The target is a PRD domain-containing protein from Propionibacteriaceae.

Target sequence: MSSDTTSADVVALAEQVQERLPEPLPDVTQLWRTLEVLQPGLEQRGWHMNDTQRLALATHLAAAVRRFATGEQVAAIDPVFFSEVSDDAMALAGELLAPIQQTPDIQIEEKFLVAVHLDAAQIS

Starting minibinder: MLEELLKYARIAVPLAKKDSKISKEIYKLYNKLEKAVEKAENKDKEKKAFKLFKEILRILRKASQ

Predicted structure:
């Protein structure tokens, strides 16, 4: 269970992303780490993401992994936008980014961008 | 904000579509979004572009089945 082949779905999704990126991630295991959090987090909340939604989110997470590796930060976002996503979506976004963050504090903008993808899943 | 959301969303959309009218609609919405992002010089225009992005995400729910 804990060594488990449930990571096989994570690996497959990450490979789909790597095949389509303009430049593959040099270390795909960071993407695995964040993707492993996704399914349990969705299940705890009763949310569902289909394959298309997961691909969109995983592609965004790959960009976040690259930004964290290079120290690049996302541009400031007007705080008026933060109310467009639920607190639960922001919370899960933080859970996804925690395994790959390079600093103790993640930009709220990074969490918001992930939460936008998760908020769509909340409806189903 | 919007440029970052757009940057990778295009990559995921082609992977999800295999063959559909929904895929063509999603590409049309992305083209509109690109133009809206280029013109997003104030809060109202940014909100409009963000609404297009959210609509794309909602339509993705239909594309995977």
């Amino acid at each position: 269970m804990s060594s488990d082949t449930t990571s096989a779905d994570v690996v497959a999704l990450a490979e789909q992303v790597q095949e389509r990126l303009p430049e593959p991630l040099p270390d795909v295991t960071q993407l695995w780490r964040t993707l492993e959090v996704l399914q349990p987090g969705l299940e705890q909340r009763g949310w569902h993401m289909n394959d298309t939604q997961r691909l969109a989110l995983a592609t965004h997470l790959a960009a976040a992994v690259r930004r964290f590796a290079t120290g690049e930060q996302v541009a400031a976002i007007d705080p008026v936008f933060f109310s467009e996503v639920s607190d639960d979506a922001m919370a899960l976004a933080g859970e996804l980014l925690a395994p790959i963050q390079q600093t103790p504090d993640i930009q709220i903008e990074e969490k918001f961008l992930v939460a936008v993808h998760l908020d769509a899943a909340q409806i189903s | 904000m919007l440029e970052e959301l757009l940057k990778y969303a295009r990559i995921a959309v082609p992977l999800a579509k295999k063959d559909s009218k929904i895929s063509k609609e999603i590409y049309k919405l992305y083209n509109k979004l690109e133009k809206a992002v280029e013109k997003a010089e104030n809060k109202d225009k940014e909100k409009k572009a963000f609404k297009l992005f959210k609509e794309i995400l909602r339509i993705l729910r239909k594309a995977s089945q």

Every structure and every effect on binding below is a computational prediction, not a measurement.

## Trial 1

Problem. What does p.Tyr8Phe + p.Gln65Asn, in the binder's helix 1 and at its C-terminus, do to the starting design?

Solution. It is predicted to strengthen binding, and the variant becomes the reference, the design on which further mutations are made. Tyr8 lies against target Leu21, Thr59 and Ala63, whereas Phe8, without the hydroxyl, meets Ala56, His60 and His117. Asn65 hydrogen-bonds to target Asn50, where Gln65 has no lasting partner. Either mutation could be responsible.

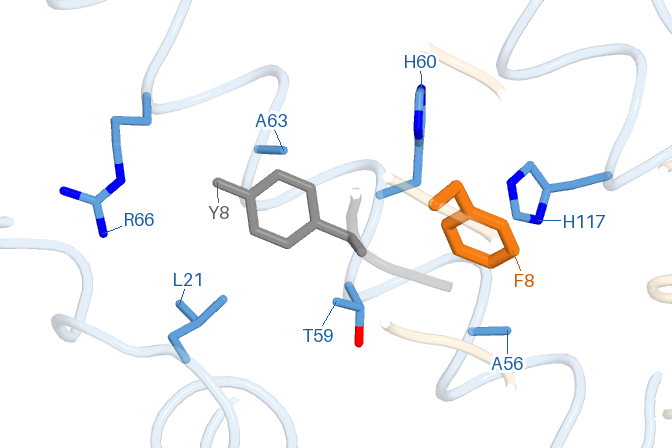
The site of p.Tyr8Phe near target Thr59, His60 and His117, with the old side chain gray, the new one orange and target residues blue. In every panel, a dashed line is a polar contact in that particular model; the text follows the consensus of the predictions, so the two can differ.

## Trial 2

Problem. How does p.Leu15Met + p.Glu46Ser + p.Phe50Leu + p.Leu60Ala, spanning helices 1 and 3, compare with the reference?

Solution. It ranks lower and is dropped. In the reference, Leu15 rests on target Arg20, Leu55 and Ala56, Phe50 on Phe81, Glu84, Phe112 and Val116, and Leu60 on Thr52, while Glu46 grazes Phe81. Trimming hydrophobic side chains may loosen this fit, but the variant cannot be placed reliably, so its contacts are unknown.

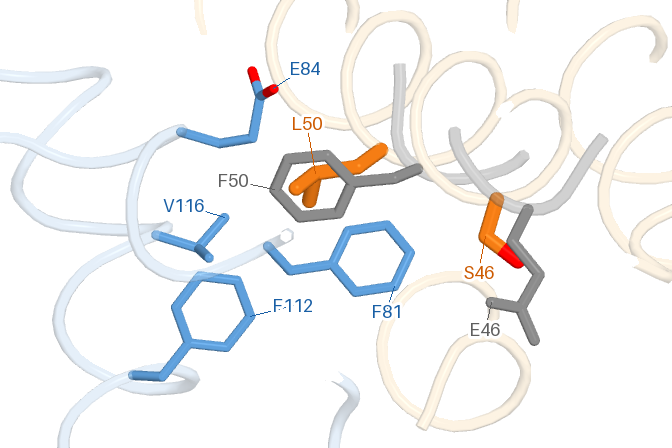
Mutations p.Phe50Leu + p.Glu46Ser beside target Phe81, Glu84, Phe112 and Val116.

## Trial 3

Problem. What follows from p.Met1Gln at the binder's N-terminus?

Solution. Affinity is expected to fall sharply, so Met1 stays. Methionine lies against target Ile77 and Phe81. Glutamine is similar in length but polar, and probably suits this greasy patch poorly, although its binding position is too uncertain to confirm that.

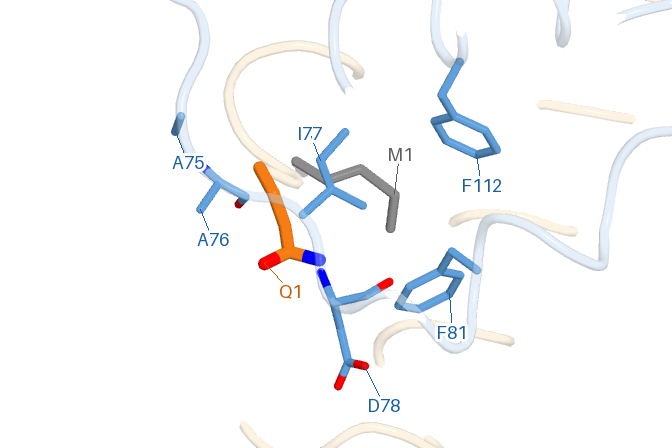
Mutation p.Met1Gln, overlaid on the earlier design's pose, near target Ile77, Phe81 and Phe112.

## Trial 4

Problem. Does p.Phe8Leu in helix 1 alter predicted binding?

Solution. The ranking hardly moves, and the reference keeps Phe8. Leucine still touches target His60 and His117 but gives up Ala56, suggesting that neither the ring nor that contact is essential.

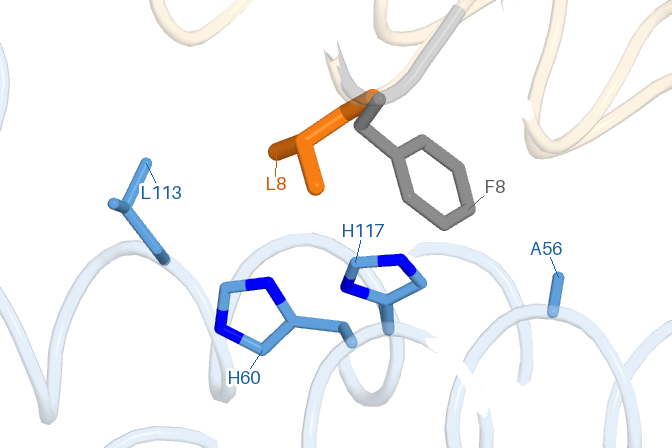
Mutation p.Phe8Leu with target Ala56, His60 and His117.

## Trial 5

Problem. What happens when p.Phe8Asp + p.Arg61Glu puts acids into helices 1 and 3?

Solution. The pair is predicted to strengthen binding greatly and enters the reference. Asp8 hydrogen-bonds to target His60 and His117, against which Phe8 only packs. Glu61 keeps the backbone hydrogen bond to target Asn50 but loses arginine's contacts with Gln53, Ala121 and Gln122. Binder Leu15 also gains target Thr52. Giving the histidines a hydrogen-bond acceptor is a plausible explanation, though neither mutation is tested alone.

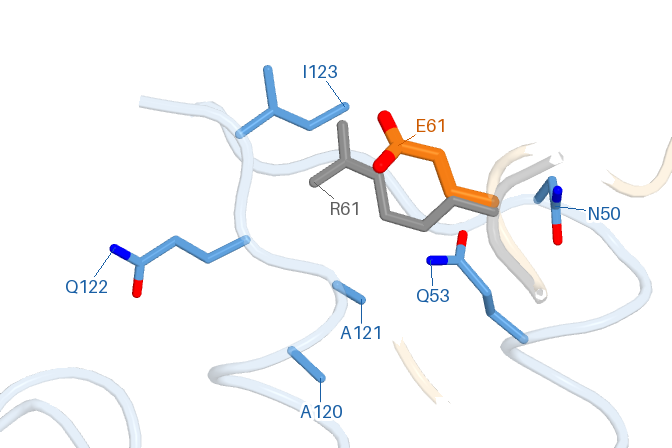
Mutation p.Arg61Glu near target Asn50, Gln53, Ala121 and Gln122.

## Trial 6

Problem. Where does p.Leu15Tyr + p.Lys47Ser + p.Phe50Asn + p.Glu61Asp rank?

Solution. Far lower, so the reference stands. No trustworthy complex emerges. The mutations disturb the packing of Leu15 around target Leu55, that of Lys47 and Phe50 on target Phe81, and a residue whose backbone bonds to target Asn50. Polar asparagine facing a largely hydrophobic patch is one suspect among four.

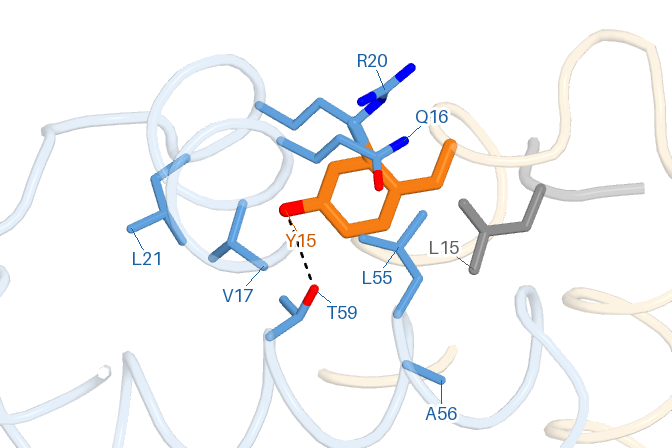
Mutation p.Leu15Tyr among target Arg20, Leu55 and Ala56.

## Trial 7

Problem. What is the effect of p.Pro14Gly within helix 1?

Solution. It is expected to enhance affinity and is carried forward. Both residues merely brush target Arg20, so contacts do not explain the gain. Removing proline may relieve strain in the helix.

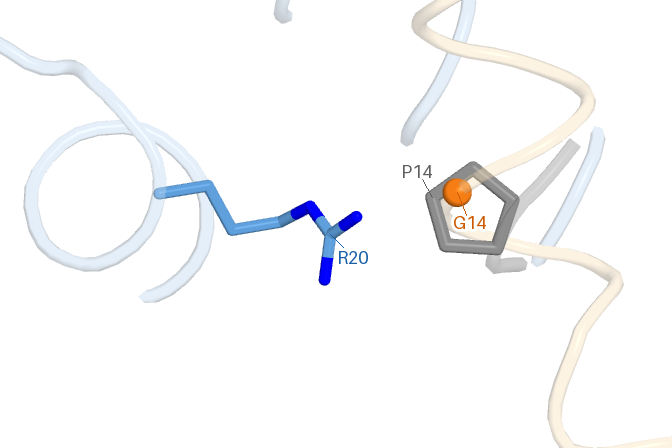
Mutation p.Pro14Gly next to target Arg20.

## Trial 8

Problem. How does the binder respond to p.Glu4Tyr + p.Ala63Ser, in helix 1 and the C-terminal loop?

Solution. Predicted binding is essentially unchanged, and neither mutation is kept. Tyr4 preserves packing on target Val74 and Leu113 but trades the salt bridge with Arg67 for simple contact. Ser63 adds a hydrogen bond to target Thr52, and binder Asn65 one to the backbone of target Asp51. Gains and losses may cancel.

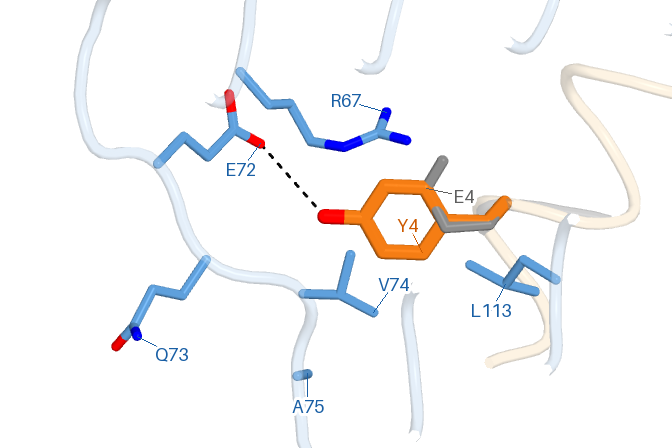
Mutation p.Glu4Tyr beside target Arg67, Val74 and Leu113.

## Trial 9

Problem. What comes of p.Ile11Ala + p.Leu15Met + p.Lys43Thr + p.Ala49Pro?

Solution. The set is predicted to weaken binding severely and is discarded. Ala11 scarcely reaches target Thr59, on which Ile11 rests, and Thr43 loses the salt bridge to target Asp78. Met15 retains leucine's partners. Position 49 makes no lasting contact, but proline could distort helix 3, consistent with binder Glu46 and Phe50 losing target Phe81 and Val116, respectively.

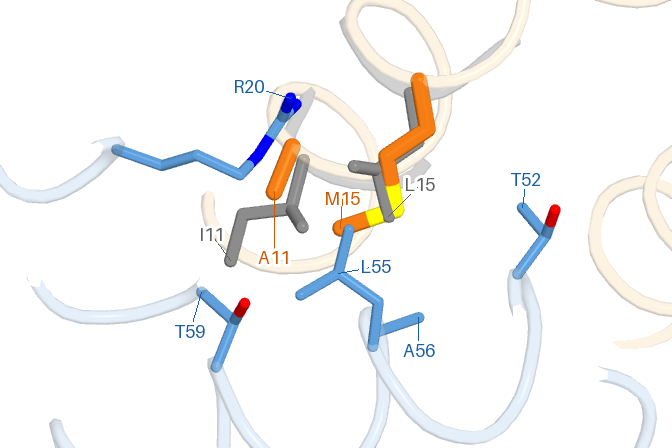
Mutations p.Leu15Met + p.Ile11Ala with target Arg20, Leu55 and Thr59.

## Trial 10

Problem. How does p.Glu4Pro + p.Leu15Lys in helix 1 fare?

Solution. It ranks far below the reference and is set aside. Proline cannot reproduce the salt bridge from Glu4 to target Arg67, and lysine brings a positive charge to where Leu15 packs against target Arg20 and Leu55. Both could hurt, but there is no dependable model of this complex to check.

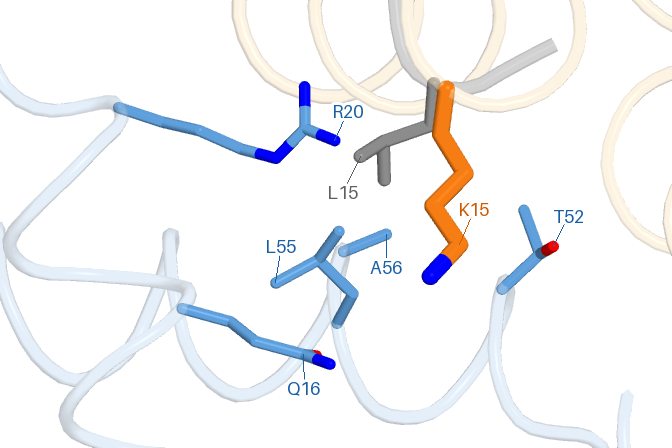
Mutation p.Leu15Lys near target Arg20, Thr52 and Leu55.

## Trial 11

Problem. What do the β-branched residues of p.Leu15Ile + p.Lys43Val do?

Solution. Expected affinity stays about level, and the reference is retained. Ile15 keeps leucine's contacts with target Arg20, Thr52, Leu55 and Ala56. Val43, in helix 3, only skims target Asp78, Val80 and Phe81, so the salt bridge from Lys43 to Asp78 appears dispensable here.

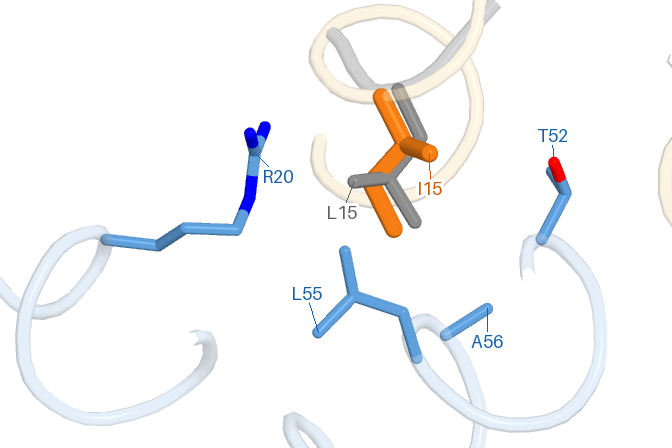
Mutation p.Leu15Ile among target Arg20, Thr52, Leu55 and Ala56.

## Trial 12

Problem. What results from p.Lys47Arg + p.Lys54Arg + p.Arg58Val + p.Ala63Val, along helix 3 and the following loop?

Solution. The variant ranks higher and becomes the reference. Arg54 keeps lysine's hydrogen bond to the backbone of target Glu84 and adds a salt bridge to its side chain. Val58 settles on target Ala120 and Ile123, a nonpolar surface that Arg58 hardly meets. Arg47 holds target Phe81 but loses Val80, and Val63 stays on target Thr52. Charge pairing and closer packing may both contribute.

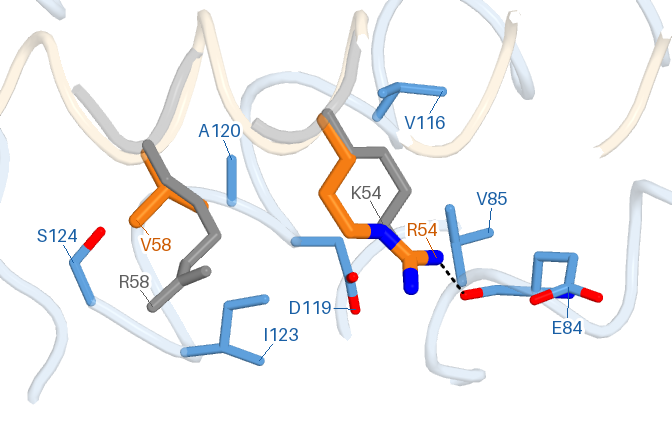
Mutations p.Lys54Arg + p.Arg58Val with target Glu84, Ala120 and Ile123.

## Trial 13

Problem. How does p.Gly14Gln + p.Arg47Tyr + p.Phe50Ile + p.Glu61Gln compare?

Solution. It is expected to reduce affinity and is not adopted. Ile50 keeps target Phe81 and Phe112 but loses Glu84 and Val116. Tyr47 picks up target Glu84, Gln61 adds a hydrogen bond to target Ser124, and position 14 remains peripheral. These additions may not repay the loss of the phenyl ring. Binder Met1 also shifts off target Phe81.

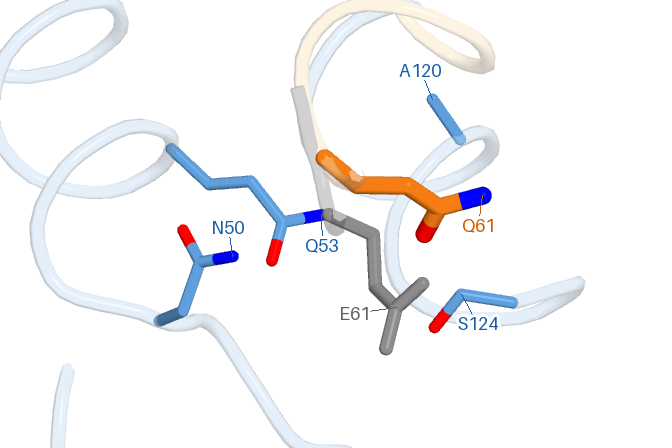
Mutation p.Glu61Gln beside target Asn50, Gln53 and Ser124.

## Trial 14

Problem. What does p.Ala12Ile + p.Glu61Asn, in helices 1 and 3, change?

Solution. Binding is predicted to weaken, so both mutations are left behind. Ile12 reaches target Ala56, which Ala12 does not steadily touch in the reference. Asn61 hydrogen-bonds to target Gln53 and the Ile123 backbone but loses the backbone bond to Asn50. Binder Met1 and Phe50 both leave target Phe81, suggesting that the new contacts come at the expense of the wider fit.

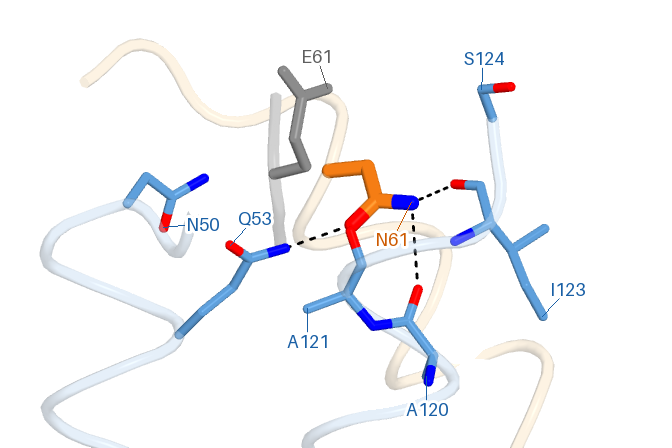
Mutation p.Glu61Asn near target Asn50, Gln53 and Ile123.

## Trial 15

Problem. What if p.Glu46Phe + p.Phe50Leu moves the phenyl ring one turn along helix 3?

Solution. The design ranks lower, and the reference holds. Phe46 adds target Ile77 to its position's contact with Phe81, but Leu50 retains only target Phe112, losing Phe81, Glu84 and Val116. The salt bridge from binder Arg54 to target Glu84 also disappears. A ring at position 46 apparently cannot stand in for one at 50.

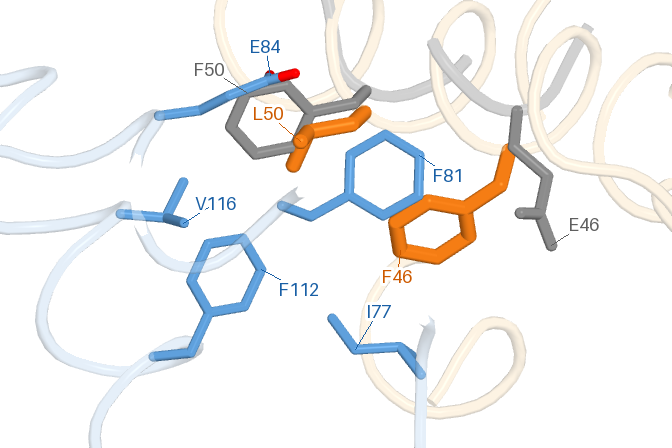
Mutations p.Phe50Leu + p.Glu46Phe with target Ile77, Phe81, Phe112 and Val116.

## Trial 16

Problem. What is predicted for p.Glu4Ala + p.Leu15Arg in helix 1?

Solution. A large drop in affinity is expected, and the pair is rejected. Ala4 still touches target Leu113 but loses Val74 and the Arg67 salt bridge. Arg15 gives up target Thr52 and Ala56 and puts its charge close to Arg20. Lost attraction and added repulsion may act together.

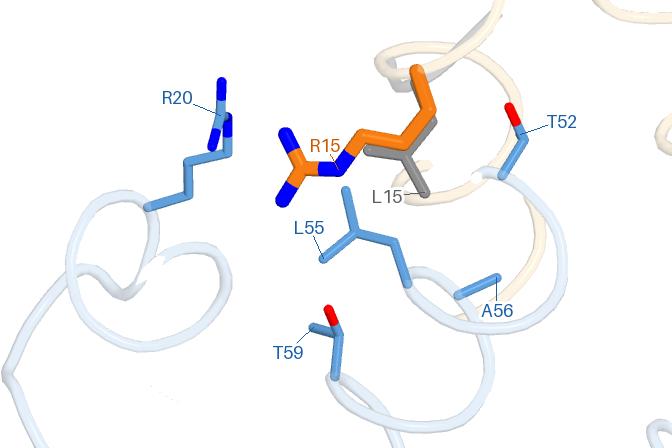
Mutation p.Leu15Arg beside target Arg20, Thr52 and Leu55.

## Trial 17

Problem. Where does p.Leu15Tyr + p.Lys43Glu + p.Arg47Glu + p.Val58Leu leave the design?

Solution. It ranks much lower and is not kept. Tyr15 hydrogen-bonds to target Thr59 but loses Thr52. Glu43 forfeits lysine's contacts with target Asp78 and Val80, while Glu47 and Leu58 keep their predecessors' partners. Since the Asp78 salt bridge seems dispensable in trial 11, likelier causes are tyrosine's bulk or the added negative charge near target Asp78 and Glu84.

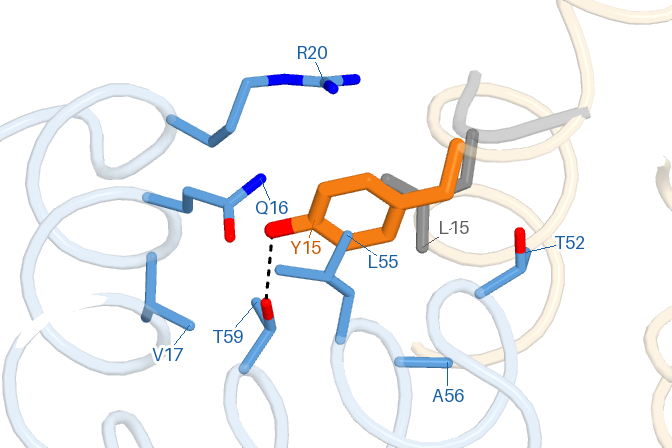
Mutation p.Leu15Tyr with target Arg20, Thr52 and Thr59.

## Trial 18

Problem. How does p.Val58Ser + p.Val63Tyr, in helix 3 and the loop beyond, affect the binder?

Solution. It is predicted to weaken binding markedly, so both valines stay. Ser58 lets go of target Ala120 and Ile123, while Tyr63 remains on target Thr52. Binder Leu57 and Asn65 also lose their packing on target Ala120 and Asp51, respectively. Reduced hydrophobic contact is a likely cause, though the larger tyrosine may share the blame.

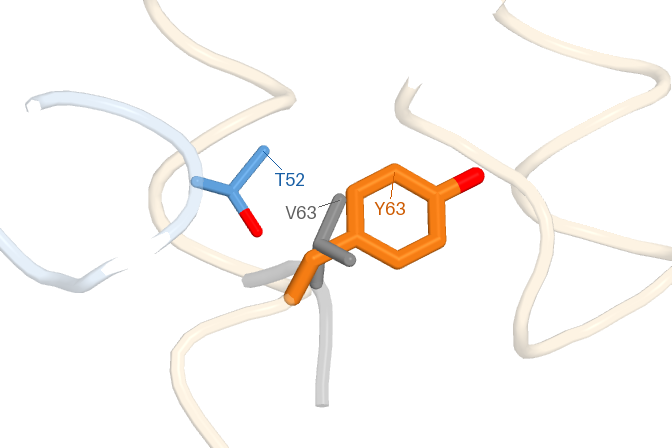
Mutation p.Val63Tyr next to target Thr52.

## What the target wants

The best design is the reference established in trial 12, which ranks far above the start and carries p.Tyr8Asp + p.Pro14Gly + p.Lys47Arg + p.Lys54Arg + p.Arg58Val + p.Arg61Glu + p.Ala63Val + p.Gln65Asn.

Final sequence: MLEELLKDARIAVGLAKKDSKISKEIYKLYNKLEKAVEKAENKDKERKAFKLFREILVILEKVSN

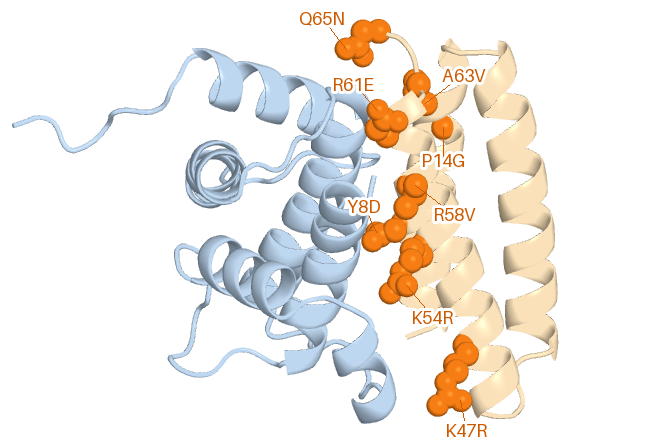
The whole final complex, with the target pale blue, the binder pale orange and side chains that differ from the start as orange spheres.

The predictions favor hydrophobic anchors spread along the binder: Met1 on target Ile77 and Phe81, leucine or isoleucine at 15 against target Leu55 and Ala56, Phe50 among target Phe81, Phe112 and Val116, and Leu57 and Val58 around target Ala120.

Around these they favor matched polar groups: Asp8 for target His60 and His117, Arg54 for target Glu84, and backbone hydrogen bonds from Leu60 and Glu61 to target Asn50. Position 4 accepts glutamate or tyrosine beside target Arg67, and glycine is preferred to proline at 14.

They disfavor glutamine at 1 and, less certainly because these mutations come in groups, positive or aromatic residues at 15, smaller residues at 50, serine at 58, acids at 43 and 47, and new prolines in the helices.